# Side-chain swaps in a nanobody against a YbjN domain-containing protein

The target is a YbjN domain-containing protein from Micromonosporaceae, possibly one domain of a larger chain.

Target sequence: MAPLSVQGITTALDDRGDRYYVDEDGTVGGQWGKGMLTFDRMGEQGEILHVRVVAQRRLPADRLMEAYAFCNAWNHDKLLPKAYVHDTGQGDLILAGDITTDLEHGVAAPQLGVLLHAAIVTSAQFADEVADLP

Starting nanobody (VHH): QVQLVESGGGLVQAGGSLRLSCAASGSIPIFNYMGWYRQAPGKQRELVAAINSFGKTEYADSVKGRFTISRDNAKNTVYLQMNSLKPGDTAVYYCNLEPLRLRRFVDYWGQGTQVTVSS

Modelled complex:
């Protein structure tokens, strides 16, 4: 068991063979399917893993009720990610998902690999289904 | 802490072309979207095109095949090549930058540049 770290995240992504980038603040991110994912450490000790996907596709604001219905169905039918709609106020809608995991007591490398795999697969599926909406 | 400066707008005849530029300066997180919105008088603002940090693009249906968004990450600059312009493309075009690592969606806007397409 080790504390959650940027190196733990990047090692798990390296083991998958994924392409990623690291920002100056330690945020890890990249493109998976039709979504951009970020992997952040949150909390006072960086103990909380936060994964966000933002779908590449945006919907016009007049499809708001459809976007809400899609996210509601997603959250009813899927375990991950927690889906939501951000109305930009500028005529378009961003569909996104979040996964938040408290690792206060650390994480073993194999467990972190499983967590990241699940986050990536489900988040990429989310973004791809947004892209496939009529 | 991000500033966006647009350029390249103007008056052009239908069928013509324009290239818009938007230079970003300040503290720019590497995971972001940049893009162009437009607003014609009496109409709602609409997304025209967006490009993320990795070059993935999204276009409004009304501009697909005619407009091309691109970015130069070394210069923190996004471009909109607008070909086959129509009078319906007349609008103020706004540059936008959205960092993705914040818990809230926070974005930055340029002041806009007028594009006028005469028939």
């Amino acid at each position: 068991m080790a504390p959650l770290s940027v190196q733990g995240i990047t090692t798990a992504l390296d083991d998958r063979g994924d392409r990623y980038y690291v920002d100056e603040d330690g945020t890890v991110g990249g493109q998976w399917g039709k979504g951009m994912l970020t992997f952040d450490r949150m909390g006072e000790q960086g103990e909380i893993l936060h994964v966000r996907v933002v779908a590449q596709r945006r919907l016009p604001a007049d499809r708001l009720m459809e976007a809400y219905a899609f996210c509601n169905a997603w959250n009813h039918d899927k375990l991950l990610p927690k889906a939501y709609v951000h109305d930009t106020g500028q005529g378009d809608l961003i569909l996104a998902g979040d996964i938040t995991t408290d690792l206060e007591h650390g994480v073993a490398a194999p467990q972190l690999g499983v967590l990241l795999h699940a986050a990536i697969v489900t988040s990429a599926q989310f973004a791809d289904e947004v892209a496939d909406l009529p | 802490q991000v500033q966006l400066v647009e350029s390249g707008g103007g008056l052009v005849q239908a069928g013509g072309s324009l290239r818009l530029s938007c230079a970003a300066s300040g503290s720019i997180p590497i995971f972001n979207y940049m893009g162009w919105y437009r607003q014609a008088p009496g109409k709602q603002r609409e997304l025209v095109a967006a490009i993320n940090s990795f070059g993935k693009t999204e276009y409004a249906d009304s501009v697909k095949g005619r407009f091309t968004i691109s970015r130069d990450n070394a210069k923190n600059t996004v471009y909109l090549q607008m070909n086959s312009l129509k009078p319906g493309d007349t609008a103020v075009y706004y540059c936008n930058l959205e960092p993705l690592r914040l818990r809230r969606f926070v974005d930055y806007w340029g002041q806009g540049t007028q594009v006028t397409v005469s028939s």

The site spans several strands and adjoining loops. Target Tyr21, Gly29, Gly30, Met36 and Val54 offer packing surface, while target Asp23, Asp25, Arg52, Arg57 and Arg58 supply charge. Numbering is sequential along each chain, not by an antibody scheme. All structures and binding effects are computed, with no experimental measurements.

## 1. Phe31Pro/Glu58Ile

Phe31Pro/Glu58Ile is predicted to impair binding severely. In the starting design, CDR1 Phe31 lies across target Tyr21, Asp23, Thr27 to Gly29 and Thr38, while CDR2 Glu58 meets target Arg57. The variant cannot be placed reliably, so lost aromatic packing is only a plausible cause.

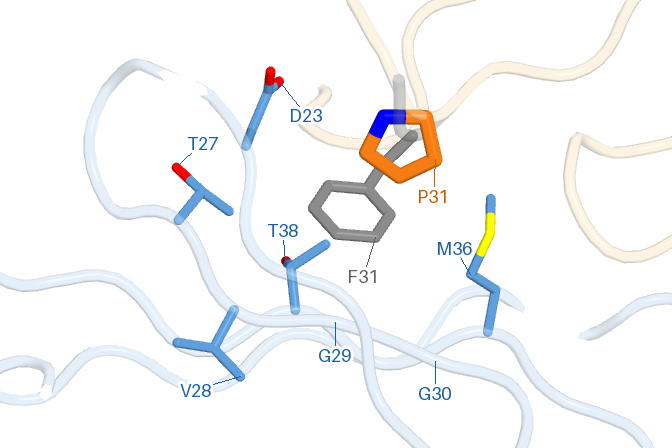
Phe31Pro laid onto the earlier pose, with the old side chain gray, the new orange, and target residues including Asp23, Gly29 and Thr38 blue. The close-ups each come from a single predicted structure, whose polar contacts are dashed; a bond that most other predictions lack is treated as absent in the text.

## 2. Asn32Lys/Asn52Asp

Asn32Lys/Asn52Asp is expected to be a much weaker binder. CDR1 Asn32 only grazes target Met36, whereas CDR2 Asn52 rests on it and hydrogen-bonds to target Gln31. No dependable pose emerges; charges beside the methionine may be costly to bury.

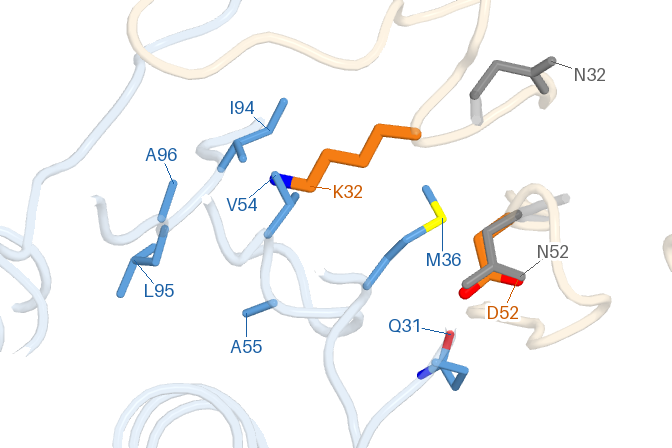
Asn32Lys/Asn52Asp laid onto the earlier pose, near target Gln31, Met36 and Val54.

## 3. Glu58Asp/Arg101Lys

Glu58Asp/Arg101Lys is predicted to improve binding and becomes the best design so far. The shorter Asp58 stays against target Arg57 and adds a hydrogen bond to the target Arg58 backbone. In CDR3, Lys101 makes a backbone hydrogen bond to target Arg52, where Arg101 lacked a steady partner. Binder Tyr33 also gains a bond to the target Ala55 backbone. Either swap could be responsible.

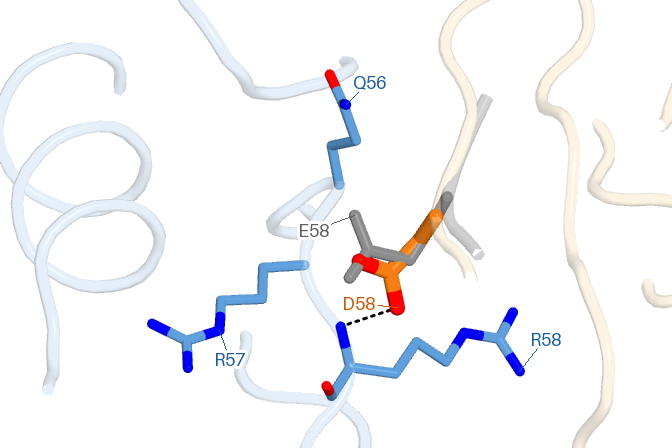
Glu58Asp beside target Gln56, Arg57 and Arg58.

## 4. Asn52Trp/Thr57Tyr

The CDR2 pair Asn52Trp/Thr57Tyr is computed to be highly unfavorable. Trp52 spreads over target Gly35, Met36, Ala55 and Gln56 but gives up the hydrogen bond to target Gln31. Tyr57 preserves the backbone bond to target Gln56. Added bulk seems a poor substitute for the small amide's polar contact.

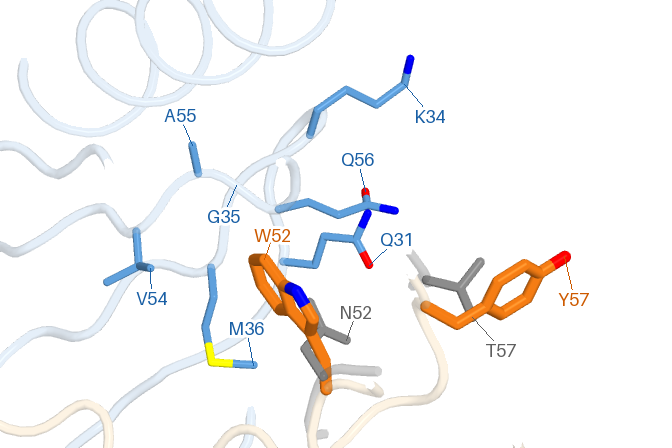
Asn52Trp/Thr57Tyr with target Gln31, Met36 and Gln56.

## 5. Phe54Leu/Asp58Arg

Phe54Leu/Asp58Arg is predicted to weaken binding greatly. CDR2 Phe54 normally covers target Tyr21, Gly30, Gln31 and Met36. The variant's placement is uncertain, but leucine offers less flat surface, and the new arginine may be repelled by target Arg57 and Arg58.

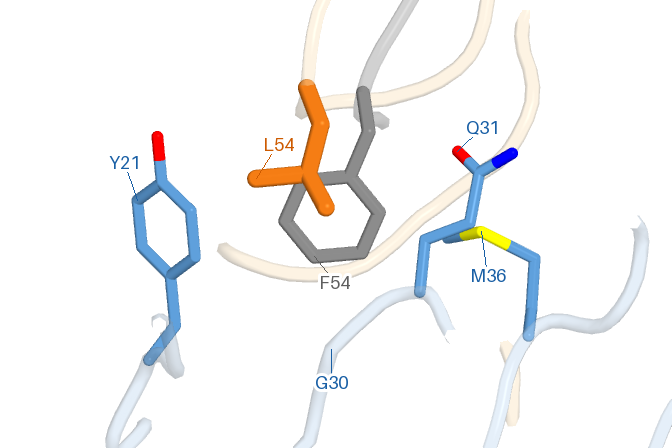
Phe54Leu with target Tyr21, Gly30, Gln31 and Met36.

## 6. Phe31Leu/Lys56His

With Phe31Leu/Lys56His, a far weaker binder is expected. Of the phenylalanine's broad footprint, Leu31 retains only target Gly29. CDR2 His56 still meets target Gln31 and Gln56 and adds a backbone bond to the latter, making the lost ring the likelier cause.

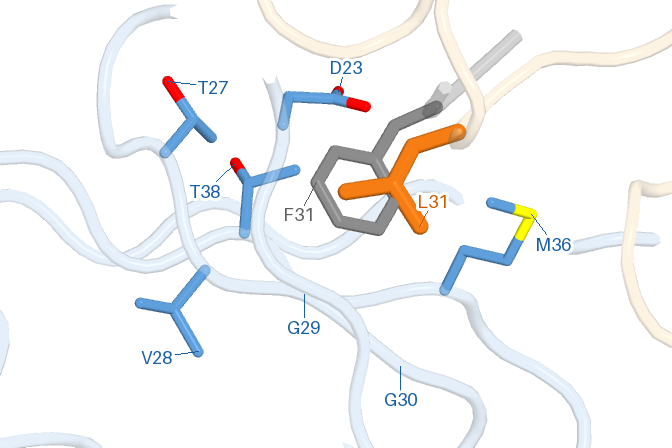
Phe31Leu near target Asp23, Thr27, Gly29 and Thr38.

## 7. Asp58Pro/Lys101Arg

Asp58Pro/Lys101Arg is computed to be strongly unfavorable. Pro58 loses the bond to the target Arg58 backbone, and binder Tyr33 releases target Val54 and Ala55. Arg101 trades its backbone bond to target Arg52 for a salt bridge with target Asp25 and a hydrogen bond to target Thr27, apparently too little compensation.

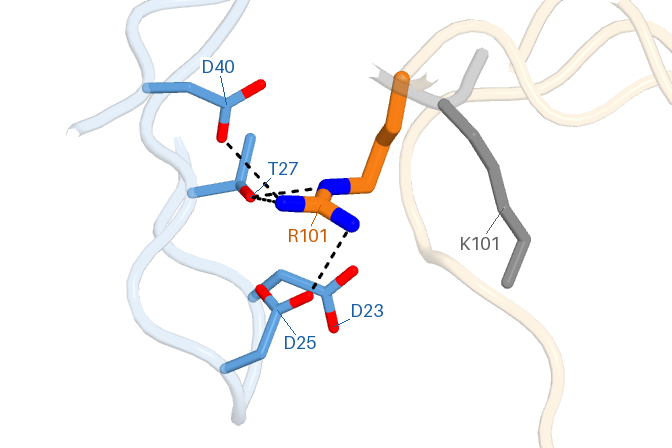
Lys101Arg among target Asp23, Asp25, Thr27 and Asp40.

## 8. Ile30Pro/Leu100Pro

Ile30Pro/Leu100Pro is predicted to impair binding markedly. CDR1 Ile30 bonds through its backbone to target Asp23, and CDR3 Leu100 sits on target Met36 and Val54. No trustworthy complex results. Proline lacks an amide hydrogen and restricts the backbone, so it may distort either loop.

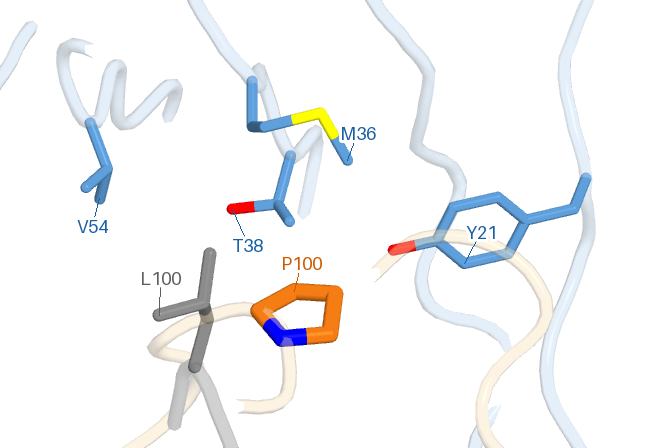
Leu100Pro near target Met36, Thr38 and Val54.

## 9. Pro29Ile/Tyr33Ala

The CDR1 variant Pro29Ile/Tyr33Ala is expected to bind much more weakly. Pro29 merely brushes target Asp23, while Tyr33 contacts target Met36 and Val54 and bonds to the backbone of target Val54 and Ala55. With the pose unresolved, a cavity left by alanine and a loosened loop are both possible.

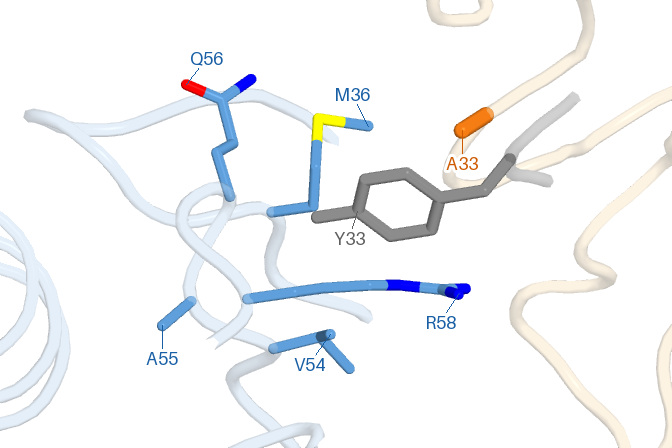
Tyr33Ala with target Met36, Val54 and Ala55.

## 10. Phe54Met/Asp58Thr

Phe54Met/Asp58Thr is predicted to weaken binding. Flexible Met54 reaches the same target residues as the ring. Thr58 leans on target Arg58 but loses the backbone bond there and the contact with target Arg57, and binder Tyr33 loses its bond to target Val54. Removing an acid beside these arginines may contribute.

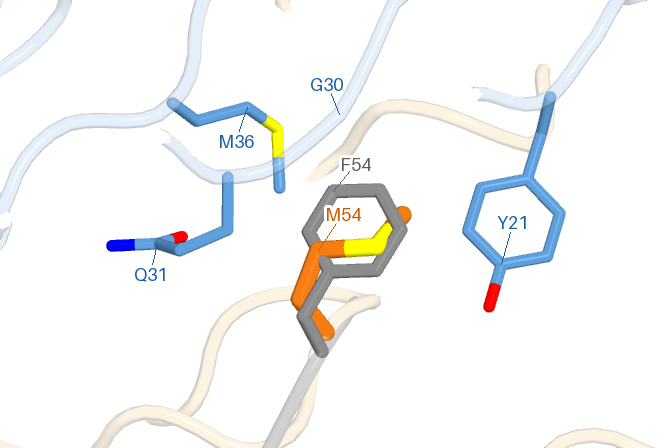
Phe54Met with target Tyr21, Gly30, Gln31 and Met36.

## 11. Ile30Leu/Asn52Phe

Ile30Leu/Asn52Phe is computed to be very unfavorable. Leu30 keeps the contacts with target Asp23. Phe52 touches target Met36 and Gln56 but cannot hydrogen-bond to target Gln31, and binder Tyr33 shifts off target Met36 and Val54. As with tryptophan, a large ring here appears to disturb its neighbors.

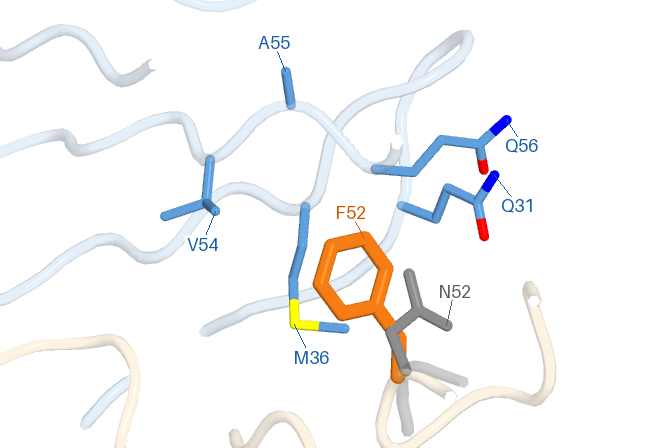
Asn52Phe near target Gln31, Met36 and Gln56.

## 12. Tyr33Ile/Lys56Ala

Tyr33Ile/Lys56Ala is predicted to strengthen binding, and both swaps join Asp58 and Lys101 in the best design so far. Ile33 keeps a nonpolar contact with target Met36 but none of tyrosine's hydrogen bonds. Ala56 retains target Gln56 and leaves target Gln31. Hydrogen bonds from binder Ile30 to target Asp23 and binder Tyr37 to target Arg58 also disappear, so the contacts do not explain the gain.

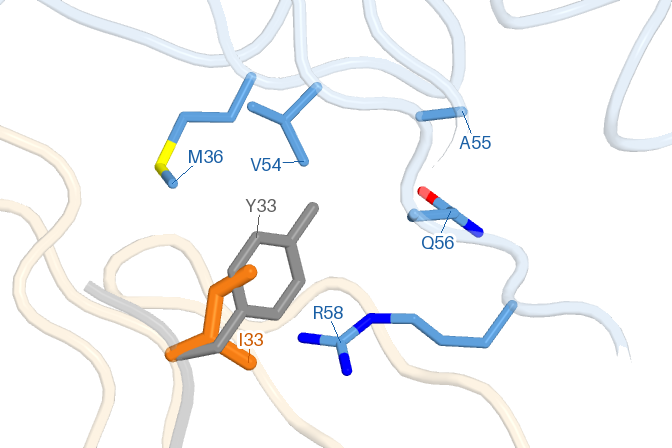
Tyr33Ile with target Met36, Val54 and Ala55.

## 13. Phe31Thr/Phe54Leu

Phe31Thr/Phe54Leu is expected to be a far weaker binder. Both original rings lie against target Tyr21 and Gly29, and the variant finds no reliable pose. Glycine leaves the strand backbone exposed, a surface that flat rings probably cover better than branched side chains.

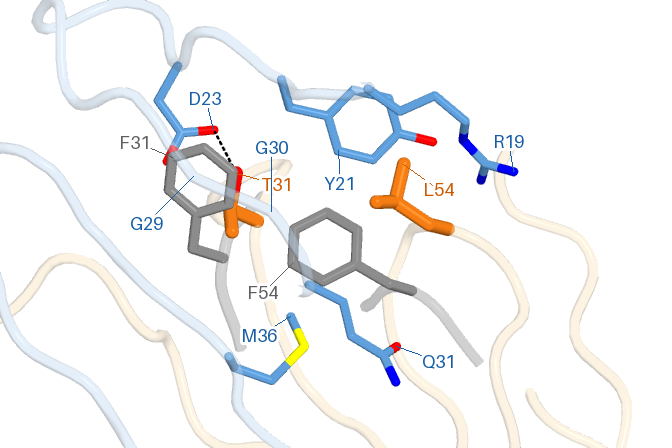
Phe31Thr/Phe54Leu near target Tyr21, Gly29, Gly30 and Met36.

## 14. Phe31Met/Lys101Glu

For Phe31Met/Lys101Glu, the computed effect is strongly unfavorable. In the best design so far, Lys101 forms a salt bridge with target Asp25, which glutamate would probably repel. Methionine also removes the broadly packed CDR1 ring. The modelled complex is too uncertain to confirm either explanation.

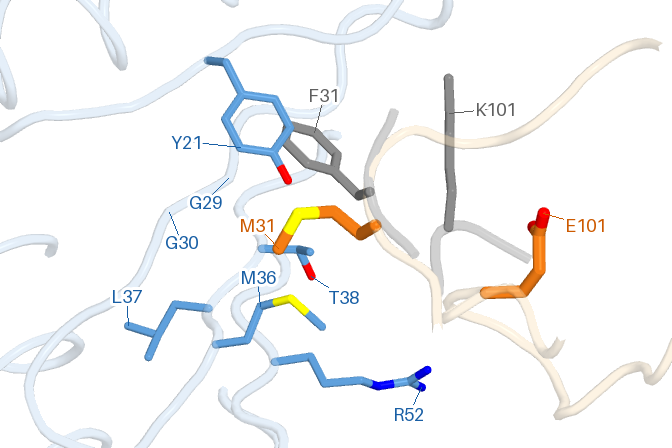
Phe31Met/Lys101Glu with target Tyr21, Gly29, Thr38 and Arg52.

## 15. Phe54Tyr/Asp58Asn

Phe54Tyr/Asp58Asn is predicted to impair binding greatly. Tyr54 bonds to the target Gly30 backbone but leaves target Gly29, and Asn58 bonds to the backbone of target Gln56 and Arg58. Binder Leu47 loses its packing against target Arg58, and binder Thr57 its bond to target Gln56. Burying a hydroxyl or removing the negative charge may outweigh the new bonds.

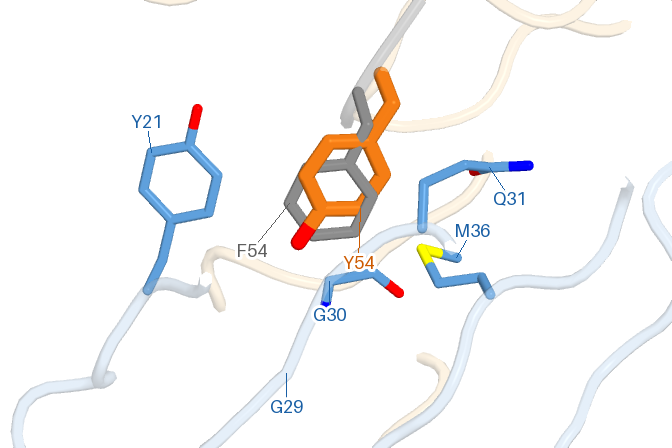
Phe54Tyr beside target Tyr21, Gly29, Gly30 and Gln31.

## 16. Leu100Tyr/Phe105Leu

The CDR3 pair Leu100Tyr/Phe105Leu is computed to be roughly neutral and is not carried forward. Tyr100 keeps target Met36 and Val54, reaches target Thr38 and Arg52, and bonds to the latter's backbone. Leu105 holds target His86 but loses target Ile94. Gain and loss may cancel.

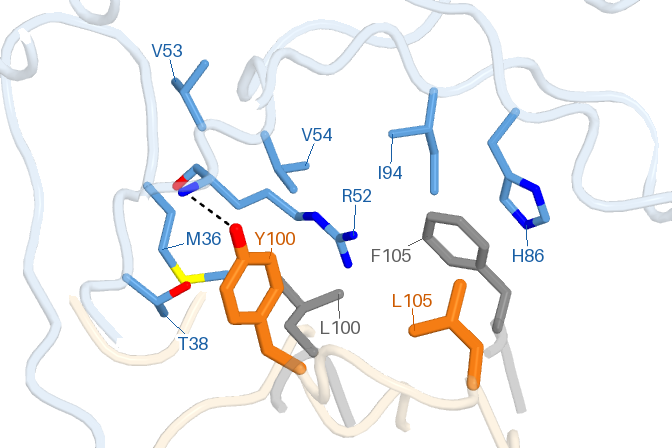
Leu100Tyr/Phe105Leu with target Met36, Arg52, His86 and Ile94.

## 17. Asn52Gln/Phe54Asn

Asn52Gln/Phe54Asn is predicted to weaken binding sharply. The longer Gln52 loses the hydrogen bond to target Gln31. Asn54 takes over that partner but abandons target Tyr21, Gly29 and Gly30, suggesting that a relocated bond cannot replace the ring's packing.

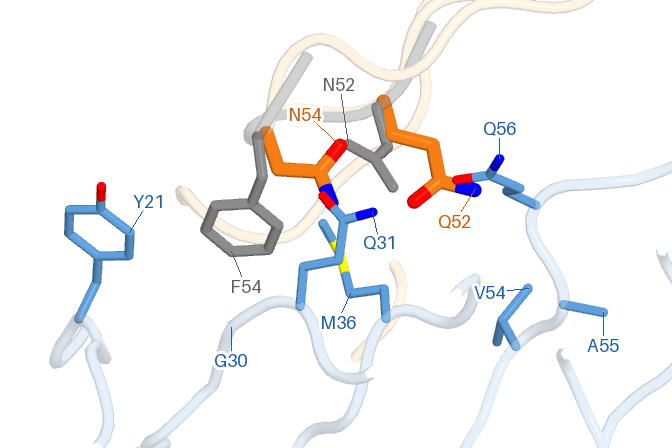
Asn52Gln/Phe54Asn near target Tyr21, Gln31, Met36 and Gln56.

## 18. Ile30Arg/Ala56Gly

Ile30Arg/Ala56Gly is expected to be a stronger binder and is kept. Arg30 still lies against target Asp23 and adds a hydrogen bond to the target Val22 backbone; its charge may suit this acidic stretch. Gly56 makes little contact. Binder Tyr37 regains its bond to target Arg58, and binder Phe31 gains target Val22 while ceding target Thr38 to binder Leu100. The swaps' separate contributions are unknown.

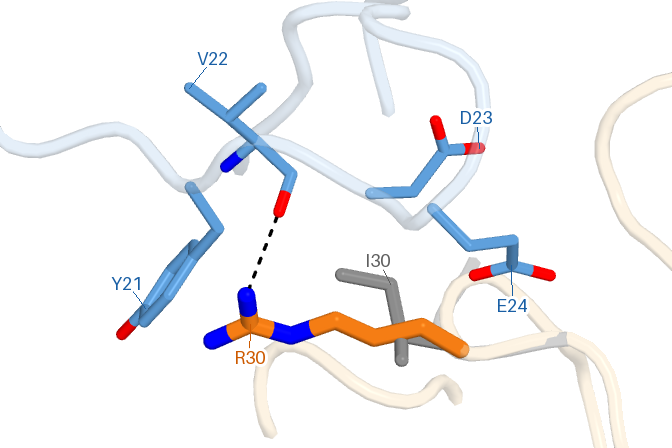
Ile30Arg beside target Tyr21, Val22, Asp23 and Glu24.

## Final design and target preferences

The best design overall is variant 18, carrying Ile30Arg/Tyr33Ile/Lys56Gly/Glu58Asp/Arg101Lys. It is predicted to bind far better than the starting nanobody, through a confidently modelled interface.

Final sequence: QVQLVESGGGLVQAGGSLRLSCAASGSIPRFNIMGWYRQAPGKQRELVAAINSFGGTDYADSVKGRFTISRDNAKNTVYLQMNSLKPGDTAVYYCNLEPLKLRRFVDYWGQGTQVTVSS

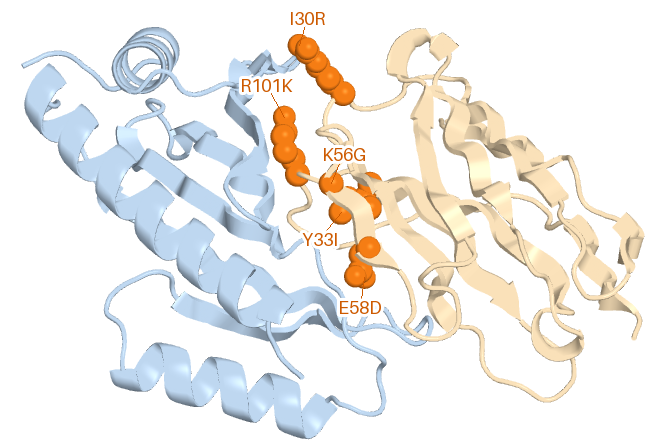
The final complex, with the target pale blue, the binder pale orange and side chains that differ from the start as orange spheres.

Because every variant combines swaps, preferences at single positions are inferences. The predictions favor binder Phe31 and Phe54 over the target's glycine-containing strand, a small amide at binder 52 for target Gln31, and nonpolar bulk at binder 33 and 100 against target Met36. They also favor matched charges: binder Asp58 beside the target arginines, and binder Arg30 and Lys101 near the acidic stretch from target Asp23 to Asp25.

Binder Glu98 forms a salt bridge with target Arg58, and framework Tyr37, Arg45, Leu47 and Trp109 together engage target Arg58, Gln90 and Asp92, although these positions are untested.

The predictions argue against replacing binder Phe31 or Phe54, enlarging or charging binder 52, removing the acid at binder 58, making binder 101 acidic, or adding proline at loop contacts. Extra hydrogen bonds alone do not ensure stronger predicted binding.